User: How does a small helical protein grip a surface where greasy side chains lie beside charged ones, when covering the first can mean stripping water from the second? The target is a squalene cyclase C-terminal domain-containing protein from Nocardia, possibly just one domain of it, and the minibinder has 79 residues.

Target sequence: MAWRALGAFALAELGYPAGDASLVPLREQALEWVLSQEYERRHMGRVRGEDLPTLHASIEGNLVWSLLRLGLADERIDRLVARLLRAQWSDGGWNCDRRASGRVSSFGESVVPLRALNAYTRTTGDSDAREGVLRASELFLRRRLFRRRTDDSVIDRAFLELYFPAIGTTTSCSR

Starting binder: SIAKKFIDQLNDIDENSPEFKEYMKELADLVIKLLEKHAKKSGKKANSKALKKLKKLRKKPNKKTFEDFMDYARKIKKQ

A model of the two together, with the target as the first chain:
Amino acid sequence: MAWRALGAFALAELGYPAGDASLVPLREQALEWVLSQEYERRHMGRVRGEDLPTLHASIEGNLVWSLLRLGLADERIDRLVARLLRAQWSDGGWNCDRRASGRVSSFGESVVPLRALNAYTRTTGDSDAREGVLRASELFLRRRLFRRRTDDSVIDRAFLELYFPAIGTTTSCSR
Amino acid sequence: SIAKKFIDQLNDIDENSPEFKEYMKELADLVIKLLEKHAKKSGKKANSKALKKLKKLRKKPNKKTFEDFMDYARKIKKQ
């Protein structure tokens, strides 16, 4: 069933039009899989020796984003969003590494869940998801300001502005 | 890339395994069928470059061919 989530992601990225009911079986199989106990055992956990949640946030974020884009989302994605929000670290990001140290989230694992929460917030107006977007956006803004001073080769500004529109409109008072 | 990150997190599947190769062929067939169905309904032709990359993914299923397809898909979305 994992490949159904990849299929949804591929169609959404291609701009396949929303609302095609023939894709309902793909949604059902993807959501059944991601909400299964097998998925939880393989893809969710905690940092070794810490009460700090880990998950493959890119899988869940891509599925949330894809189903919203395809017009196929239903109330079950609320459970995926709740997982993302519960697993968000205090620095605003996410991590899938059970051996992480220093309580520092993964920048690479944080991009997709931010995109998903932003899409969910715009669709539903959910206040908890909006707060999650703000926390994650602050992480990316801090990382971008830091990189401009020390290393500007890694983060594509156009990518951040495409997936995180608040970044382009955020007024910063901190210097 | 996002696509590479997504497929790498399915790391319980070895890309050289028959299971992974079967998954990628089924994925390619699904996407081809739906793109052609949509093109037929809209009276337009399916994107020939997307179809070419999907056929390559089907013929030679691995993370690289999947990533190549997805990089193209994201490129045309930005345009």
């Amino acid at each position: 069933m994992a490949w159904r989530a990849l299929g949804a992601f591929a169609l959404a990225e291609l701009g396949y039009p929303a609302g095609d009911a023939s894709l309902v079986p793909l949604r059902e199989q993807a959501l059944e899989w991601v909400l299964s106990q097998e998925y939880e055992r393989r893809h969710m956990g905690r940092v070794r020796g810490e009460d700090l949640p880990t998950l493959h946030a890119s899988i869940e974020g891509n599925l949330v984003w894809s189903l919203l884009r395809l017009g196929l989302a239903d109330e079950r994605i609320d459970r995926l969003v709740a997982r993302l929000l519960r697993a968000q670290w205090s620095d605003g990001g996410w991590n899938c590494d059970r051996r992480a140290s220093g309580r520092v989230s993964s920048f690479g694992e944080s991009v997709v869940p931010l995109r998903a929460l932003n899409a969910y917030t715009r669709t539903t107006g959910d206040s908890d998801a909006r707060e999650g977007v703000l926390r994650a956006s602050e992480l990316f803004l801090r990382r971008r300001l830091f990189r401009r001073r020390t290393d500007d080769s890694v983060i594509d500004r156009a990518f951040l502005e495409l997936y995180f529109p608040a970044i382009g409109t955020t007024t910063s008072c901190s210097r | 890339s996002i696509a590479k990150k997504f497929i790498d997190q399915l790391n319980d599947i070895d890309e050289n395994s028959p299971e992974f190769k079967e998954y990628m062929k089924e994925l390619a067939d699904l996407v081809i069928k739906l793109l052609e169905k949509h093109a037929k309904k809209s009276g337009k032709k399916a994107n020939s470059k997307a179809l070419k990359k999907l056929k390559k993914l089907r013929k030679k299923p691995n993370k690289k061919t999947f990533e190549d397809f997805m990089d193209y898909a994201r490129k045309i979305k930005k345009q």

Model: Each round tests that balance by making replacements in the best design so far. Every structure and every effect on binding here is a computational judgment from a modelled interface, with nothing measured.

User: Does A73H+K77W, in the binder's fourth helix, do anything to binding at all?

Model: Yes, it is predicted to weaken it. Originally A73 touches target L14, and K77 lies against target E13 and W65. The variant has no reliable placement. Two bulky rings may crowd this patch, but their effects can't be separated.

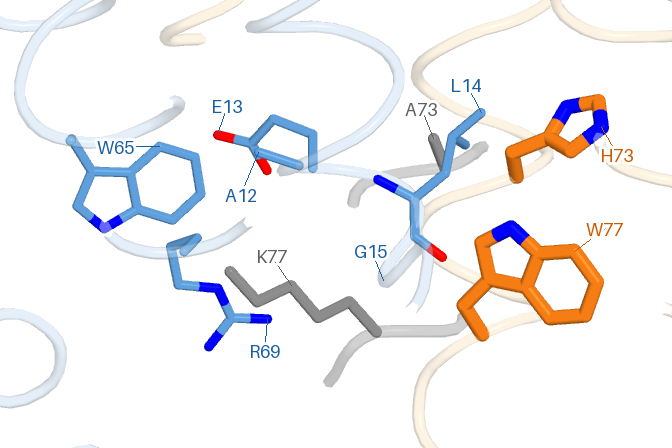
A73H+K77W near target E13, L14 and W65, with old side chains gray, new ones orange and target residues blue. Here and below, any dashes link polar atoms that lie close in one sampled model; the description keeps to bonds found in a majority of the models.

User: Is Q9L+E22K a poorer binder than the best design so far?

Model: Yes, a poorer one, by prediction. Q9, in the first helix, meets target H56, S58 and I59 and hydrogen-bonds to E109 and the I59 backbone. E22, in the second, has no stable contact. Leucine can't make those bonds, but with the binding mode uncertain, neither replacement can be singled out.

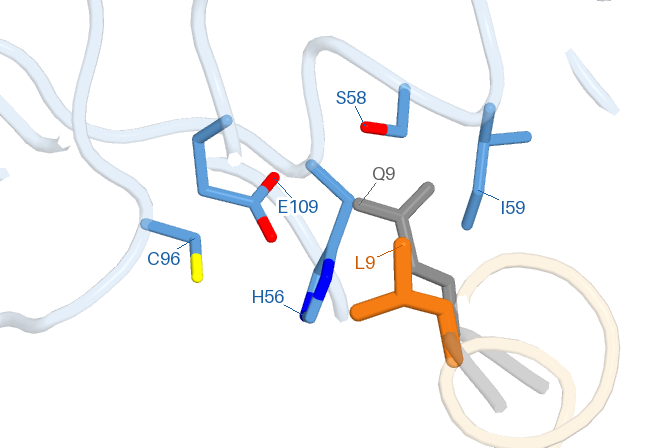
Q9L beside target H56, S58, I59 and E109.

User: Is K5F, in the first helix, expected to enhance or reduce affinity?

Model: It is expected to do neither. Lysine's salt bridge with target E109 gives way to a ring resting on target S58, G108 and E109, and binder Q9 loses its bond to E109. New packing may offset the lost polar contacts.

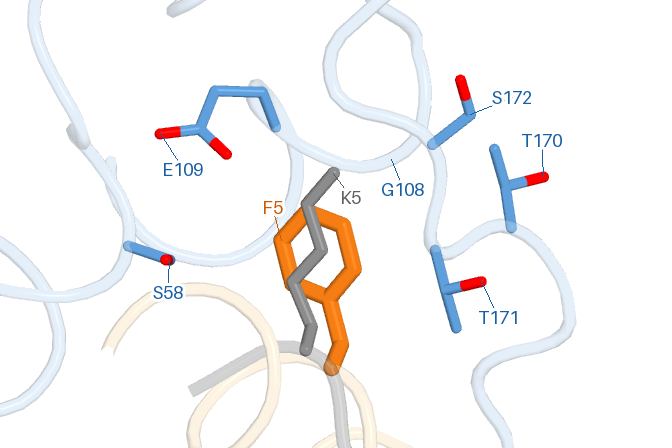
K5F with target S58, G108 and E109.

User: Is binding preserved, improved or reduced after L35I, in the second helix?

Model: Preserved, in the model. Leucine touches target L14 and isoleucine makes no lasting contact, so that touch seems dispensable.

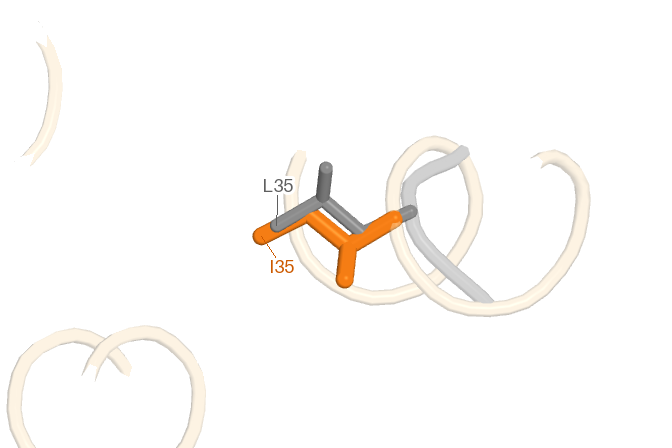
L35I, with the old binder laid onto the new pose and no target residue near enough to draw.

User: How would you tag E26I+A73K: better, worse or tie?

Model: Worse, by a large predicted margin. E26, in the second helix, hydrogen-bonds to target W3, which isoleucine's side chain can't do, and lysine puts a long, charged group where alanine meets target L14. Either could matter, and the variant's position is too uncertain to tell.

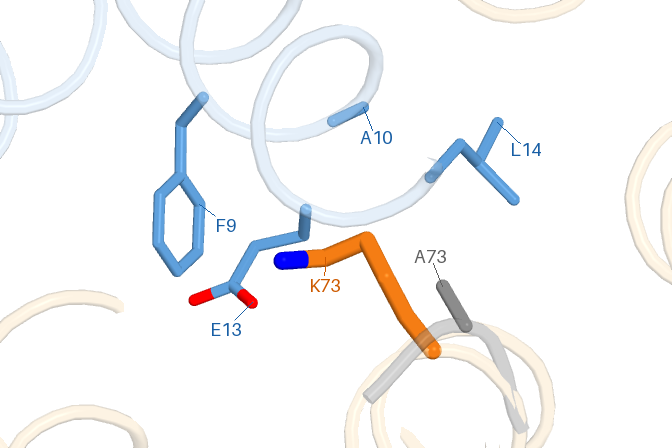
A73K laid onto the earlier design's pose, with target F9, A10, E13 and L14.

User: Is binding diminished with M70H+I76L, both in the fourth helix?

Model: Yes, the computed loss is large, and no dependable complex emerges. M70 covers target F9, A10 and E13, whereas I76 only grazes target L14. A rigid, polar ring may suit that largely greasy patch badly, though M70H isn't tested alone.

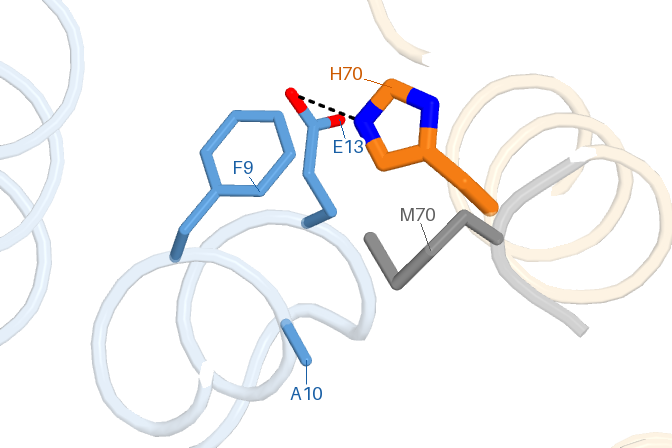
M70H against target F9, A10 and E13.

User: Does L10T+E26Q make any difference to binding?

Model: Not really, it is predicted to be neutral. In the first helix, threonine keeps leucine's contacts with target A2 and I59 but loses L6 and W33. Glutamine lets go of target W3. Meanwhile binder Y23 bonds to the target's R4 backbone and binder M24 reaches its L6, perhaps compensating. The E26 hydrogen bond looks optional.

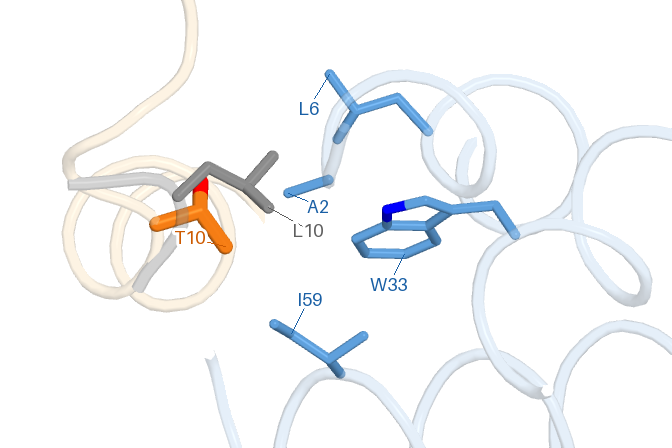
L10T among target A2, L6, W33 and I59.

User: Is the F6L variant a poorer binder?

Model: No, it is modelled as equivalent. This first-helix phenylalanine touches target A5, L6, F9, I59 and N62. Leucine retains L6, F9 and I59, so covering the hydrophobic ones is apparently enough.

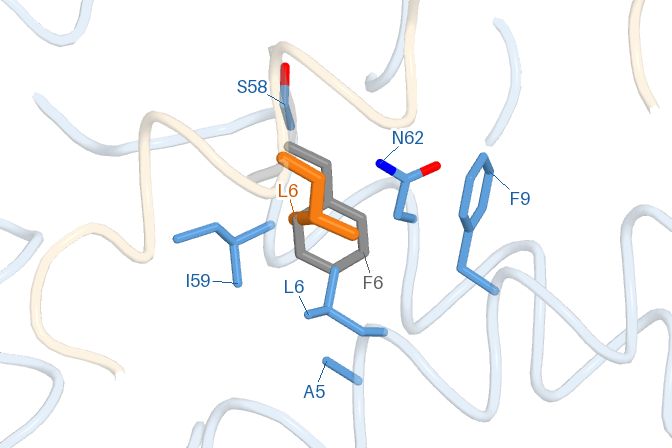
F6L with target A5, L6, F9, I59 and N62.

User: Should I2A, at the start of that helix, raise or lower affinity?

Model: It is expected to lower it. Isoleucine reaches target F9 and V112, while alanine holds neither, and the design fares worse despite a new hydrogen bond from binder D12 to target H43. Lost hydrophobic bulk is a plausible cause.

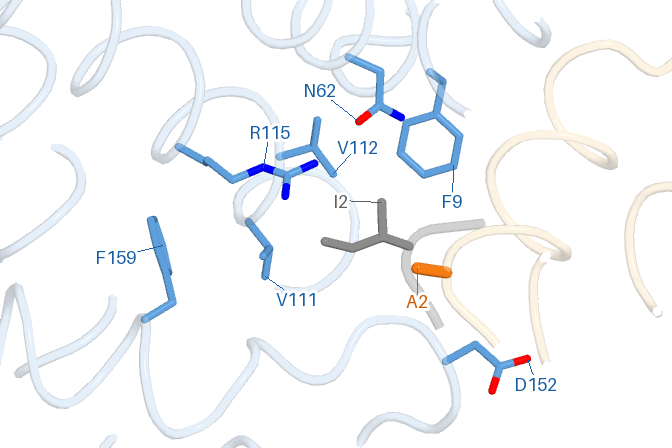
I2A near target F9 and V112.

User: After M70L, is binding preserved, improved or reduced?

Model: Predicted to be preserved. Leucine still covers target F9 and A10 and exchanges E13 for L14. The binder shifts, loosening some first-helix contacts while its Y23 bonds to the target backbone at R4 and G7. Another nonpolar chain seems acceptable here.

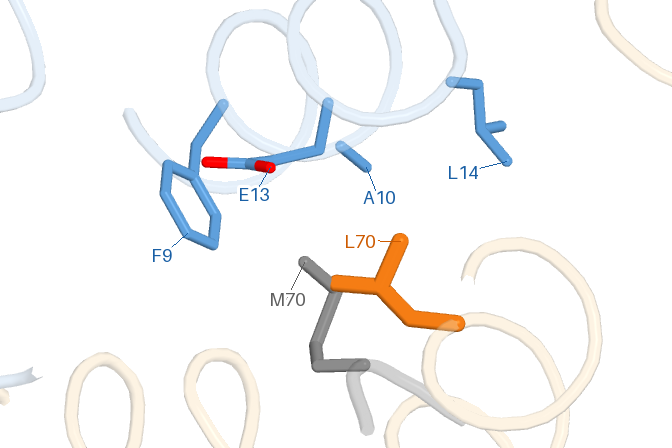
M70L with target F9, A10, E13 and L14.

User: Better, worse or tie for A50G+R74H?

Model: A predicted tie. Position 50, in the third helix, stays clear of the target. In the fourth, histidine gives up arginine's salt bridge with target E13. The binder moves, gaining second-helix contacts with target A10 and Y16, while its I2 leaves target F9 and V112. So the bridge seems expendable, and those contacts alone may not explain the I2A result.

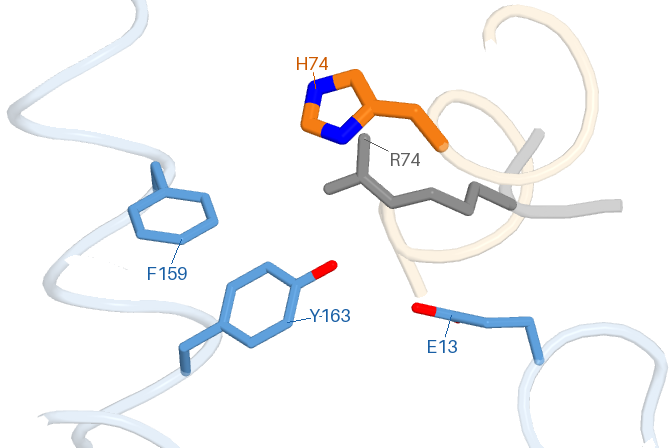
R74H near target E13, F159 and Y163.

User: Does L27S, in the second helix, diminish binding?

Model: Yes, it is predicted to fall sharply, with no trustworthy pose. Leucine lies over target L6 and G7. Glycine leaves room on a helix for a partner's side chain, and small, polar serine probably can't fill it.

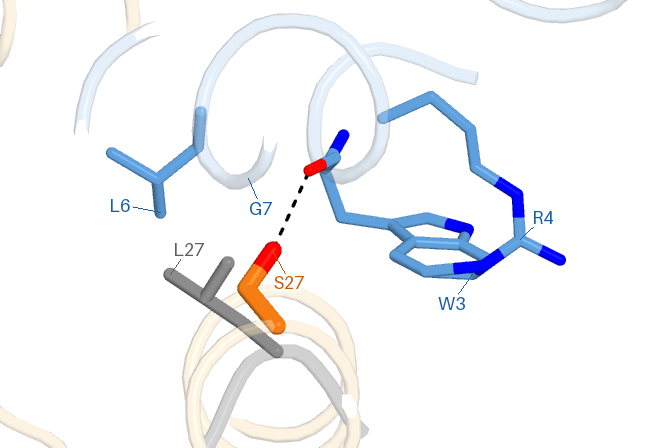
L27S facing target W3, L6 and G7.

User: Does L27F affect binding at all?

Model: Yes, the prediction is weaker binding, though less drastically than with serine. Again the placement is uncertain. Phenylalanine is greasy but broad and rigid, so the space over target L6 and G7 seems to select for shape too.

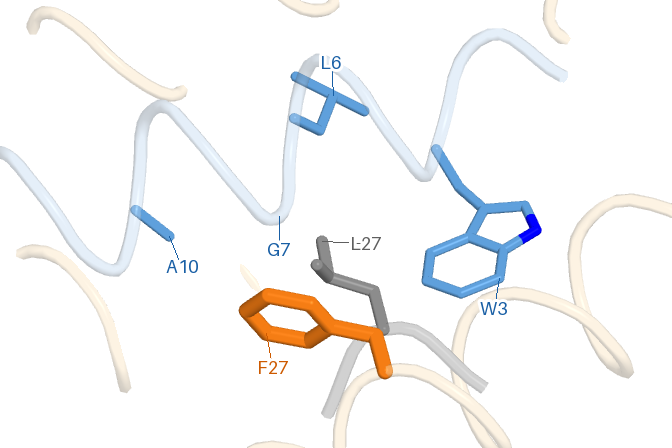
L27F facing target L6, G7 and A10.

User: Does L35M make a poorer binder?

Model: No, an equivalent one in the model. Like isoleucine, methionine drops the contact with target L14 at no evident cost, suggesting a peripheral position.

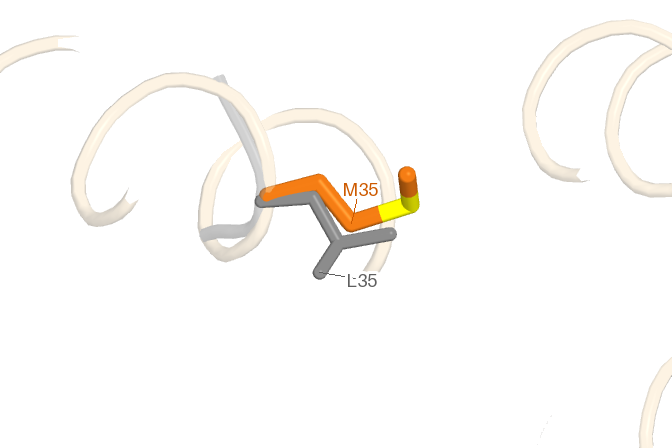
L35M, with the old binder laid onto the new pose and no target residue within drawing range.

User: Is F69Y, in the fourth helix, expected to enhance or reduce affinity?

Model: To reduce it. Phenylalanine sits against target L14, and the tyrosine variant can't be placed with confidence. The added hydroxyl may be buried without a partner, or may disturb the binder's own core.

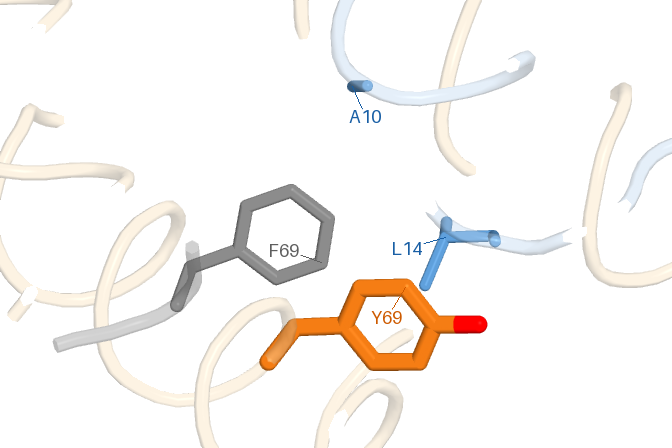
F69Y beside target A10 and L14.

User: Does R74E preserve, improve or reduce binding?

Model: It improves predicted binding and becomes the best design so far. The salt bridge with target E13 goes, and glutamate has no persistent contact. The binder shifts: its I7 and M24 reach target L6, while its A73 and K77 leave target L14 and E13. The variant with histidine also lost the bridge and only tied, so that loss alone doesn't explain the gain. The new charge may favor a different seating.

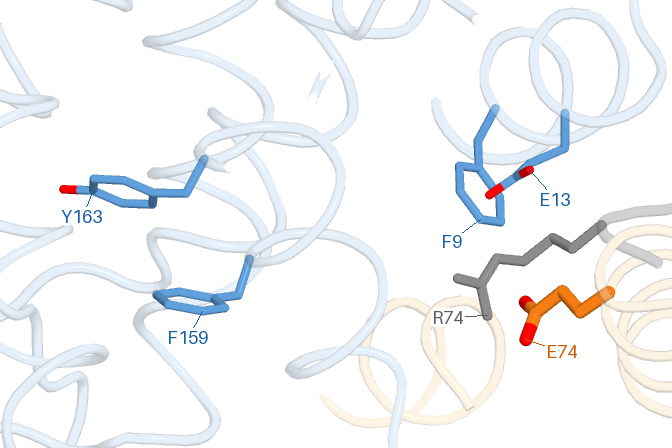
R74E with target F9, E13, F159 and Y163.

User: With R74E carried forward, how would you tag V31M, in the second helix?

Model: Better, by prediction, so it is kept too. Valine and methionine both touch target L14, and binder L34 now joins them while leaving target P17. A longer, flexible chain may fit this greasy patch more snugly, though the contacts change little.

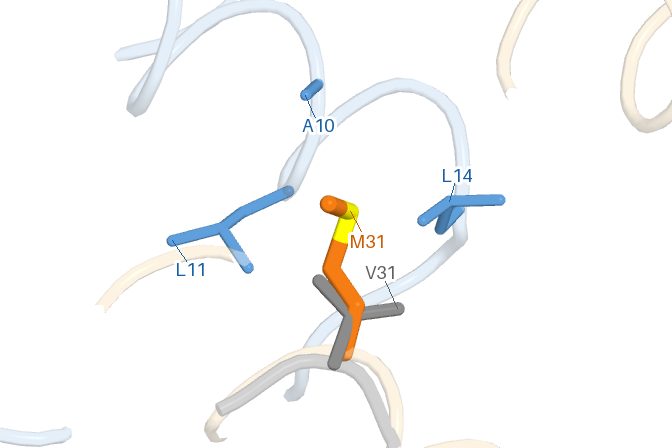
V31M with target A10, L11 and L14.

User: Is binding diminished when K5F+Q9L is added to that design?

Model: No, it is predicted to be enhanced, and both replacements stay. K5 has no stable contact by now, and phenylalanine just brushes target V112. Leucine gives up glutamine's bond to target E109 but lies against target H56, S58 and I59. The binder shifts again, bringing its I2 and F6 onto target E13. Neither replacement can take sole credit. Earlier, K5F tied and Q9L lost alongside E22K, so the pairing or the altered background probably matters.

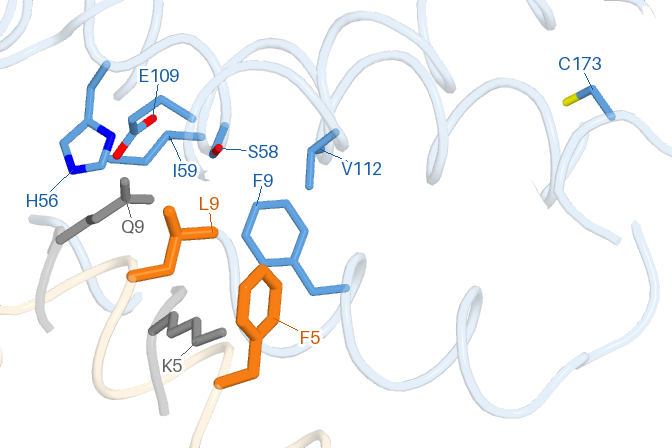
K5F+Q9L with target H56, S58, I59, E109 and V112.

User: Which design comes out best overall?

Model: The one carrying K5F+Q9L+V31M+R74E. It is predicted to bind far better than the start, with a confidently modelled interface.

Final binder: SIAKFFIDLLNDIDENSPEFKEYMKELADLMIKLLEKHAKKSGKKANSKALKKLKKLRKKPNKKTFEDFMDYAEKIKKQ

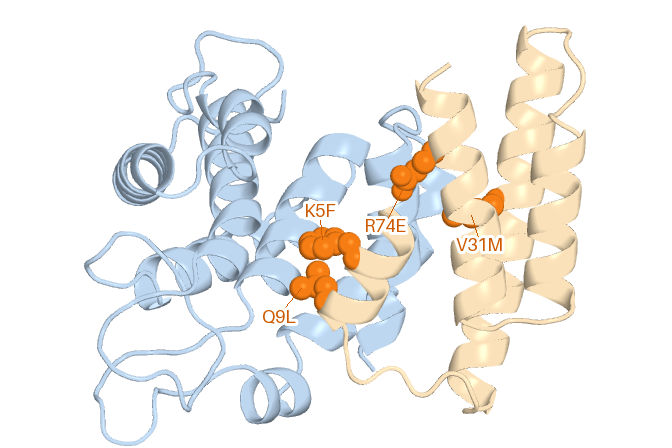
The whole final complex, with the target pale blue, the binder pale orange and side chains that differ from the start as orange spheres.

User: What does this target want from a binder?

Model: The predictions favor well-fitted hydrophobic cover along the target helix bearing W3, L6, G7, F9, A10, L11 and L14. Binder position 27, over target G7, does best with leucine. Position 69 prefers phenylalanine to tyrosine against target L14, position 70 takes methionine or leucine, and position 31 favors methionine, which ends up against target L11.

In the binder's first helix, the predictions favor isoleucine over alanine at 2, allow phenylalanine or leucine at 6, and support leucine at 9, near target I59, in combination with phenylalanine at 5. Binder positions 10 and 35 are more forgiving. Polar anchoring in the final model comes from binder Y23 and K77 bonding to target backbone and binder K37 pairing with target D20, though none is tested alone. The starting salt bridges from binder 5 and 74 appear unnecessary, and glutamate is favored at 74.

They argue against serine or phenylalanine at binder 27, a hydroxyl at 69 and trimming 2 to alanine. More tentatively, since the evidence comes only from paired replacements, they discourage histidine at 70 and large or charged side chains at 73.